# Side-chain swaps in a nanobody against a DUF982 protein

The target was a DUF982 domain-containing protein from Rhizobiaceae.

Target sequence: MLSVIWDNALAILLPGMPRAMEIKDPRNAMFVLAEKWPVTYGRAFQRALAFCAKAIEGKCSPSKARLAFLAAAREANVVVVR

Starting nanobody, numbered sequentially rather than by an antibody scheme: QVQLVQSGGGLVQAGGSLRLSCAASVRLSDIFLIGWYRQAPGKQRELVADITSSGRTYYADSGKGRFTISRDNAKNTVYLQMNRLKPEDTAVYYCHALVLGDIPRGAWGQGTQVTVSS

Computed backbone of the complex, before any changes:
């Protein structure tokens, strides 16, 4: 296992959701990007998928995946509540 | 489209064991992440364990040390061995597979009931 928890979990508010969702690691982020994201396109979206996948495999730091996820949220206008 | 067929499950006394199976319609090497979620009545579906195409495993705290995920690539099947079961493990268990590509695609199995009696 090498799913490493982010030092500071993120909280995001997906469109149509009543409450913010906590995202604590690249595995959480990957699931949300794949199953719940408001779009299936975009440069930052694709980079977030790639970095989260690499982080899950232990091939990059969880911090890089976190930064890529934040960029994807910005691109898709997904609110980061924090 | 990946299809997942689950088997196993059932009723067992606390302390007992069960093995869940999930057979995929594609090669496991083509699935980035496959594993199990569970959902107890009135609760949100939660991740239990999964395994990557390269064989890396993850276990949620609720089953860590008691549950083991494994795969048989020749049979395109993933297994969840659940030992020392507790009533709190009672839930419907769902196999989930995630295939990456230009558009990521997820698939869910049909669900299997696990009931642990005290």
């Amino acid at each position: 296992m090498l799913s490493v928890i982010w030092d500071n979990a993120l909280a995001i508010l997906l469109p149509g959701m009543p409450r913010a969702m906590e995202i604590k690691d690249p595995r959480n982020a990957m699931f949300v990007l794949a199953e719940k994201w408001p779009v299936t396109y975009g440069r930052a979206f694709q980079r977030a998928l790639a970095f989260c996948a690499k982080a899950i495999e232990g091939k990059c730091s969880p911090s890089k995946a976190r930064l890529a996820f934040l960029a994807a949220a910005r691109e898709a206008n997904v609110v980061v509540v924090r | 489209q990946v299809q997942l067929v689950q088997s196993g499950g059932g009723l067992v006394q606390a302390g007992g064991s069960l093995r869940l199976s999930c057979a995929a319609s594609v090669r496991l090497s083509d699935i980035f992440l496959i594993g199990w979620y569970r959902q107890a009545p009135g609760k949100q579906r939660e991740l239990v364990a999964d395994i990557t195409s390269s064989g890396r495993t993850y276990y949620a705290d609720s089953g860590k040390g008691r549950f083991t995920i494994s795969r048989d690539n020749a049979k395109n099947t993933v297994y969840l061995q659940m030992n020392r079961l507790k009533p709190e493990d009672t839930a419907v268990y769902y196999c989930h597979a995630l295939v990456l590509g230009d558009i990521p695609r997820g698939a869910w199995g049909q669900g299997t009931q696990v009931t642990v009696s005290s």

All structures and effects on binding described here were computed, not measured.

1. The first candidate carried p.Arg56Leu + p.Asp102Glu. In the starting design, the initial parent, CDR2 residue Arg56 lay against target Glu57 and hydrogen-bonded to its backbone, while the backbone of CDR3 residue Asp102 bonded to target Gln46. The candidate ranked about the same, so the parent stayed. Leu56 touched target Met1 and Glu57, and Glu102 kept the backbone bond. The new packing may have offset the hydrogen bonds to Glu57 lost by binder positions 56 and 52.

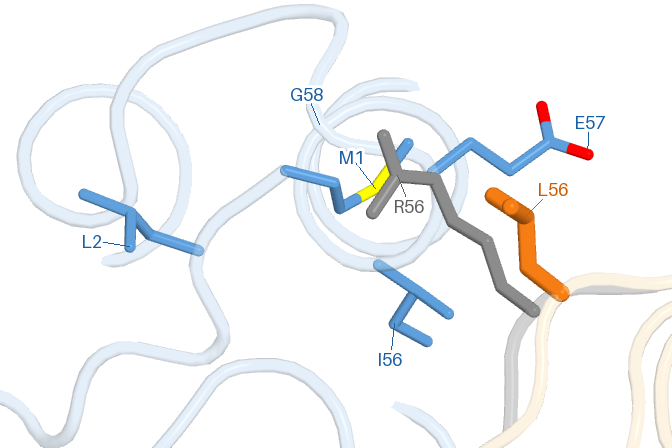
The p.Arg56Leu swap, with the old side chain in gray, the new one in orange, and target residues including Met1 and Glu57 in blue. Only one of the repeated predictions is pictured each time, with dashes for its possible hydrogen bonds; only those that persist from model to model count as bonds in the text.

2. In p.Leu98Tyr + p.Asp102Ser, both swaps fell in CDR3, where Leu98 rested on target Met30 and Ala34 and Asp102 bonded to target Gln46. This design was predicted to bind worse and was dropped. Tyr98 reached the same helical residues, but Ser102 made no lasting contact and binder Pro104 left Ala34. The aromatic ring may have displaced the loop, although the serine could also have been responsible.

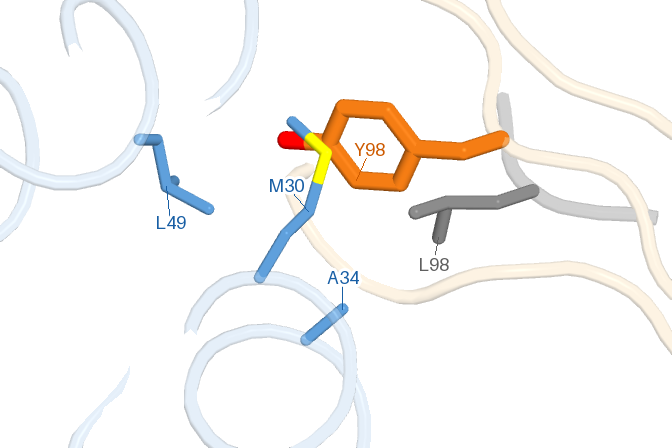
The p.Leu98Tyr swap beside target Met30, Ala34 and Leu49.

3. The pair p.Asp50Tyr + p.Asp102His replaced the CDR2 aspartate that formed a salt bridge with target Arg27 and the CDR3 aspartate bonded to target Gln46. It ranked worse than the parent. The nanobody adopted a different pose, with Tyr50 against target Ala34 and Leu49 and His102 without a steady partner. The salt bridge had plausibly helped to orient the binder.

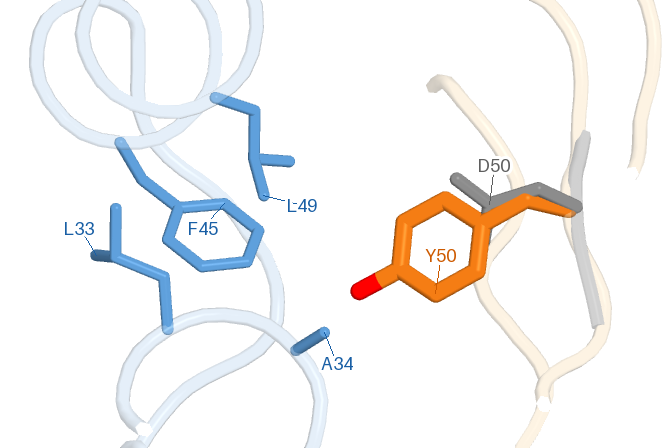
The p.Asp50Tyr swap near target Ala34 and Leu49, with the old binder superimposed on the new pose.

4. Next came p.Leu98Val + p.Asp102Asn, again altering the leucine on target Met30 and Ala34 and the aspartate at target Gln46. This candidate was predicted to bind better and became the parent. Both new residues preserved those contacts. Elsewhere, binder Phe32 gained target Met30 and binder Leu100 gained target Leu49, although CDR3 gave up some other packing. A smaller side chain at position 98 may have let its neighbors settle against the helices, but its effect was not separated from that of Asn102.

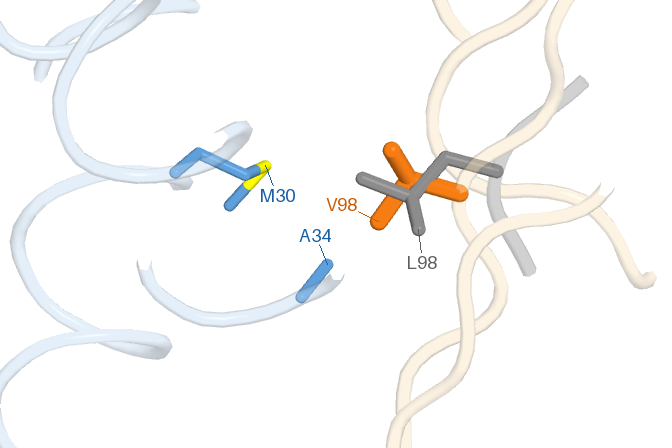
The p.Leu98Val swap with target Met30 and Ala34.

5. The swaps p.Phe32Leu + p.Gly106Asn changed a CDR1 ring that contacted target Met30, Ala53, Ile56 and Glu57, and a CDR3 glycine that grazed target Ala34 and Glu35. The result was expected to be a far weaker binder. Leu32 retained only Met30 and Ala53. Asn106 hydrogen-bonded to target Phe31 and Glu35, but the pose shifted, and binder Thr52 and His96 lost their hydrogen bonds to the target. Either the missing ring or the added bulk at position 106 could have unsettled the fit.

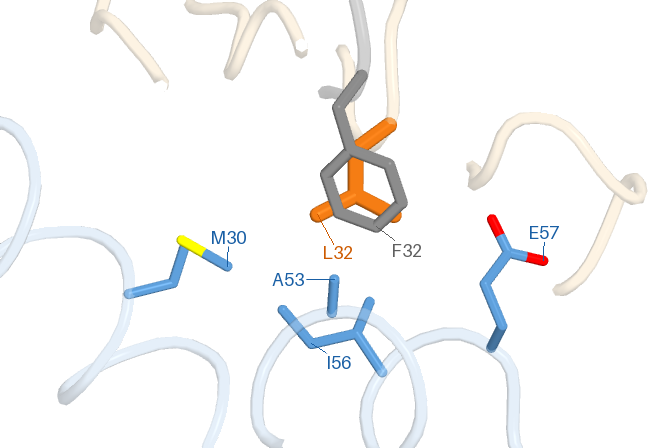
The p.Phe32Leu swap among target Met30, Ala53, Ile56 and Glu57.

6. With p.Ser54Arg + p.Arg56Glu, the changes were confined to CDR2. Both original residues hydrogen-bonded to target Glu57, and Arg56 also touched target Met1. The candidate ranked worse. Those bonds disappeared, as did the one from binder Thr52, and Arg54 lay close to target Lys59 while Glu56 lay against Glu57. Each new side chain thus met a like charge, which probably compounded the loss.

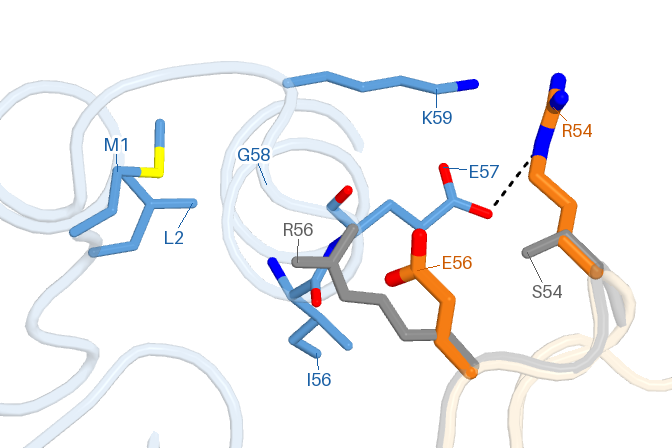
The swaps p.Ser54Arg + p.Arg56Glu near target Met1, Glu57 and Lys59.

7. In CDR3, p.Val98Trp + p.Leu100Ile replaced a valine touching target Met30 and Ala34 and a leucine touching target Met30 and Leu49. Predicted binding was far worse. Trp98 lay against target Phe31, Ala34 and Glu35, Ile100 had no stable contact, and the loop lost its backbone bonds to target Gln46 and its packing against target Phe45. The large indole may have pried the loop away, with the altered branching at position 100 possibly contributing.

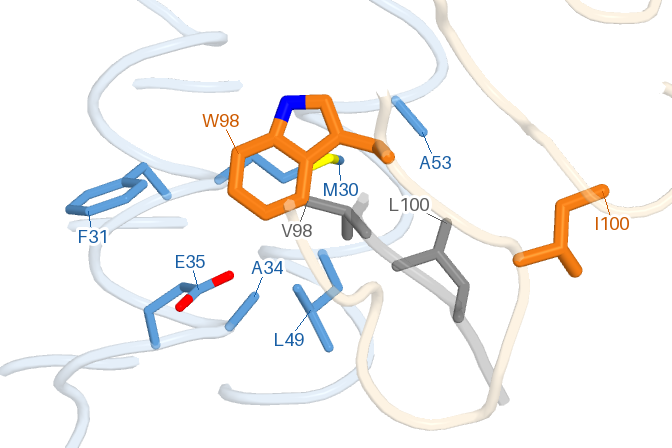
The swaps p.Val98Trp + p.Leu100Ile with target Met30, Phe31, Ala34, Glu35 and Leu49.

8. The candidate p.Ser54Tyr + p.Arg105Trp put aromatic rings in place of a serine bonded to target Glu57 and a CDR3 arginine that only brushed target Ala34 and Thr40. It ranked far worse than the parent. Tyr54 leaned on Glu57 without a hydrogen bond, Trp105 scarcely reached the target, and binder Gly101 lost its backbone bond to target Gln46. Extra bulk was apparently a poor substitute for well-placed polar contacts.

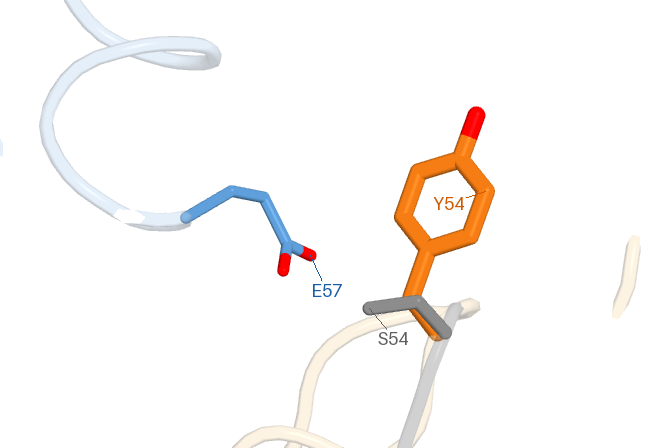
The p.Ser54Tyr swap next to target Glu57.

9. Two side chains were lengthened in p.Asp50Glu + p.Val98Met: the aspartate paired with target Arg27 and the valine on target Met30 and Ala34. A much weaker binder was predicted. Glu50 kept the salt bridge and Met98 additionally reached target Phe31, but binder Tyr37, Tyr58 and Leu100 lost their packing on target Phe31, Arg27 and Leu49, respectively. Despite some new contacts nearby, conserving charge and hydrophobicity seemed insufficient when length changed.

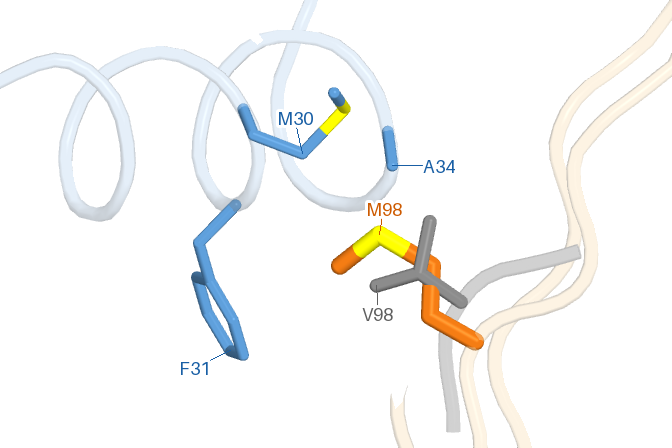
The p.Val98Met swap beside target Met30, Phe31 and Ala34.

10. The pair p.Leu33Ile + p.Ile103Pro altered two marginal contacts. Leu33 in CDR1 skimmed target Arg27, Met30 and Ile56, and Ile103 in CDR3 skimmed target Thr40. This design ranked better and became the parent. Both new residues remained at the margin, binder Asn102 traded its backbone bond to target Gln46 for packing, and binder Val98 and Trp108 lost some contact. The contacts did not explain the gain, though proline may have stiffened the loop in a useful shape.

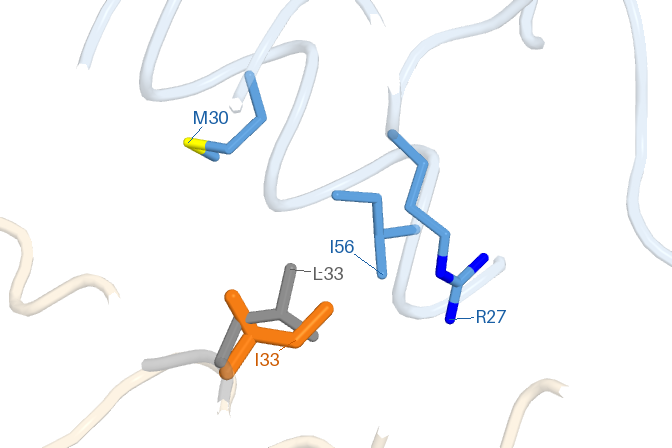
The p.Leu33Ile swap near target Arg27, Met30 and Ile56.

11. In p.Thr52Asn + p.Tyr58Gln, amides replaced two CDR2 residues. Thr52 had touched and hydrogen-bonded to target Glu57, and Tyr58 had lain against target Arg27. The candidate was predicted to bind far worse. It could not be placed reliably on the target, so no new contacts could be assigned. Disturbing both ends of this CDR2 patch may have removed too much support.

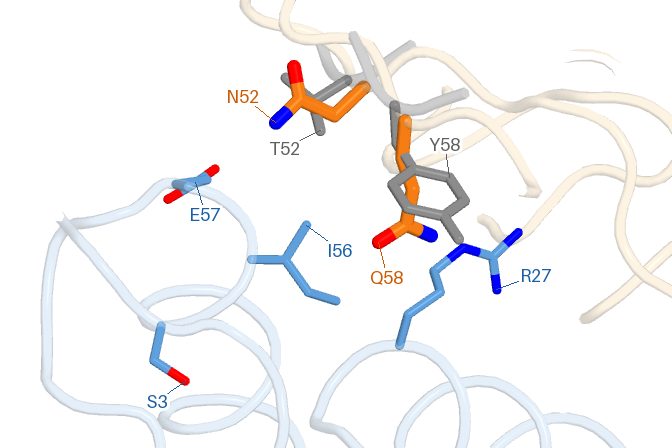
The swaps p.Thr52Asn + p.Tyr58Gln with target Ser3, Arg27, Ile56 and Glu57.

12. The same partners of target Glu57 and Arg27 were changed in p.Thr52Val + p.Tyr58Asp. This design ranked worse. Asp58 formed a salt bridge with Arg27, but Val52 hardly met the target, binder Ser54 lost its bond to Glu57, and framework residues Tyr37 and Leu47 lost packing. Valine resembles threonine in shape but lacks its hydroxyl, which suggested that the lost hydrogen bonding mattered more than the added charge pair.

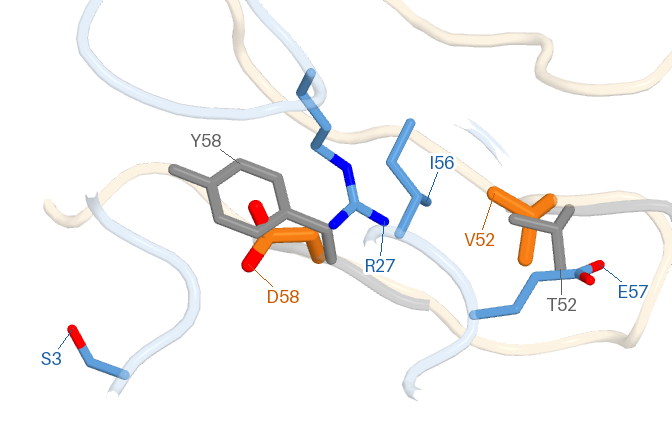
The swaps p.Thr52Val + p.Tyr58Asp near target Arg27 and Glu57.

13. The swaps p.Ser54Arg + p.Tyr58Trp enlarged the serine bonded to target Glu57 and the tyrosine resting on target Arg27. The candidate was expected to be a far weaker binder. No trustworthy pose emerged, leaving the cause uncertain, although the result agreed with the earlier candidates that placed large residues at position 54.

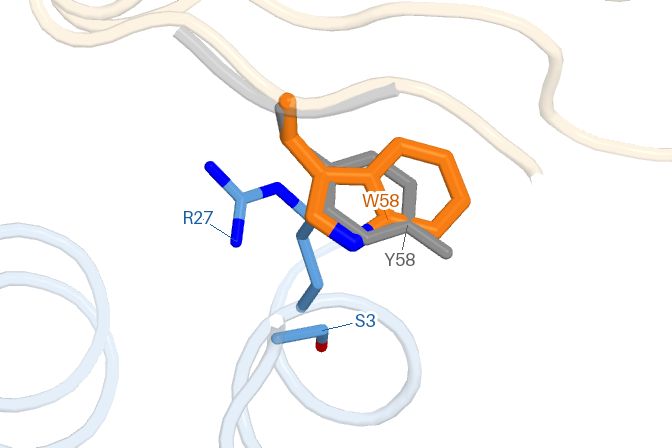
The p.Tyr58Trp swap near target Ser3 and Arg27, with the variant superimposed on the parent's pose.

14. Adjacent CDR3 residues changed in p.Arg105Ile + p.Gly106Ser. In the parent, Arg105 had no persistent target contact and Gly106 only grazed target Glu35. The candidate was expected to be a stronger binder, and both swaps were carried forward. Ile105 still lacked a partner, whereas Ser106 fitted against target Ala34 and Glu35 and hydrogen-bonded to the latter. Binder Trp108 also bonded to Glu35, while binder His96 let go of it. These contacts pointed to the small hydroxyl side chain, but a contribution from Ile105 could not be excluded.

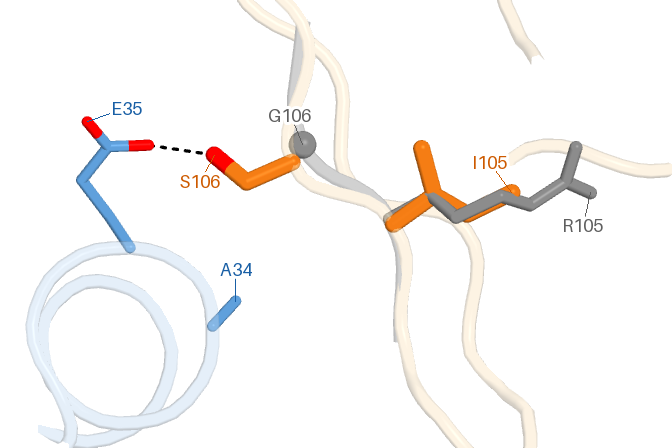
The swaps p.Arg105Ile + p.Gly106Ser beside target Ala34 and Glu35.

15. The pair p.Arg56Ile + p.Val98Glu replaced the arginine bonded to the backbone of target Glu57 and the valine seated on target Ala34. It ranked far worse, and its position on the target was too uncertain to interpret. Because leucine had seemed tolerable at position 56, the likelier cause was a charge at the hydrophobic site of position 98, though neither swap was tested alone.

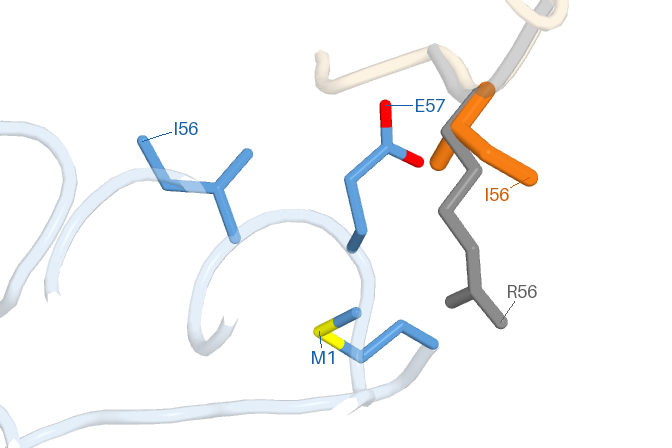
The p.Arg56Ile swap near target Met1, Ile56 and Glu57, with the variant overlaid on the parent's pose.

16. In p.Arg56Leu + p.Asn102Glu, the arginine at target Glu57 was changed together with the asparagine lying against target Gln46. Predicted binding was essentially unchanged, and the parent was retained. Leu56 and Glu102 touched the same partners, although the hydrogen bond from position 56 was gone and binder Pro103 lost contact with target Thr40. As in the first candidate, both positions appeared to accept these residues.

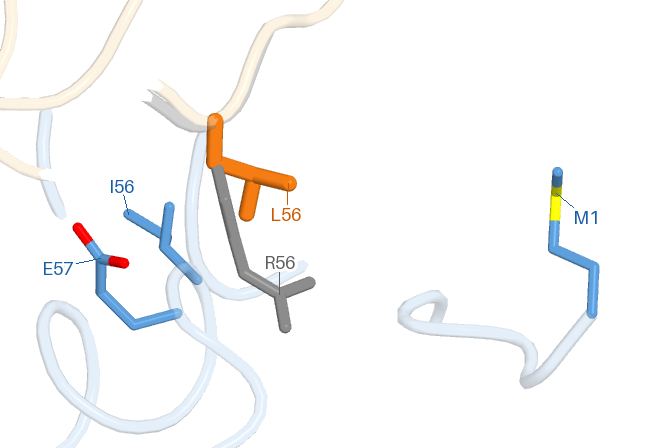
The p.Arg56Leu swap with target Met1, Ile56 and Glu57.

The best design overall was candidate 14, which carried p.Leu33Ile + p.Leu98Val + p.Asp102Asn + p.Ile103Pro + p.Arg105Ile + p.Gly106Ser. It ranked far better than the starting nanobody, and its interface was predicted with confidence.

Final sequence: QVQLVQSGGGLVQAGGSLRLSCAASVRLSDIFIIGWYRQAPGKQRELVADITSSGRTYYADSGKGRFTISRDNAKNTVYLQMNRLKPEDTAVYYCHAVVLGNPPISAWGQGTQVTVSS

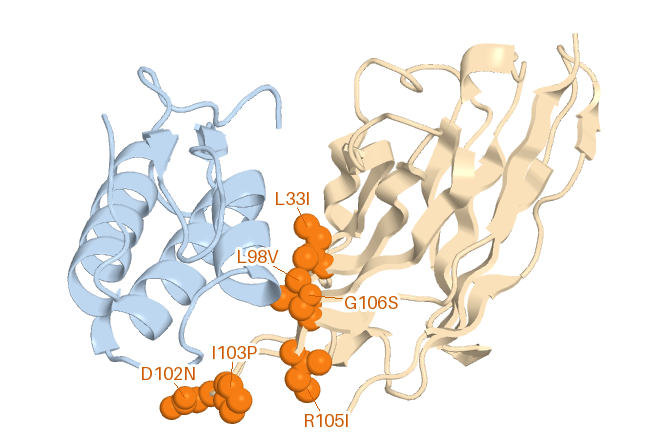
The final complex, with the target in pale blue, the binder in pale orange, and side chains that differ from the start as orange spheres.

The predictions favored a binder that met the target's charged residues with closely fitted polar groups in CDR2. Asp50 paired with target Arg27, flanked by Tyr58 and framework Leu47, and the short hydroxyl side chains of Thr52 and Ser54 bonded to target Glu57. Every candidate that changed position 50, 52, 54 or 58 ranked lower, whereas position 56 could take leucine and position 102 glutamate.

On the hydrophobic surface of the helices, the predictions favored an aromatic Phe32 over target Met30, Ala53 and Ile56, a compact Val98 at target Ala34, and Leu100 and Pro104 around target Leu49. Binder Tyr37, His96 and Trp108 surrounded target Phe31, and a small hydrogen-bond donor at position 106 suited target Glu35. Binder Ile33 and Pro103 were favored as a pair, for reasons that remained unclear.

Since all swaps came in pairs, these preferences were inferences. Taken together, the predictions favored small adjustments around an intact CDR2, and disfavored long, bulky or charged residues at binder position 98, large residues at position 54, and like charges beside target Glu57 and Lys59.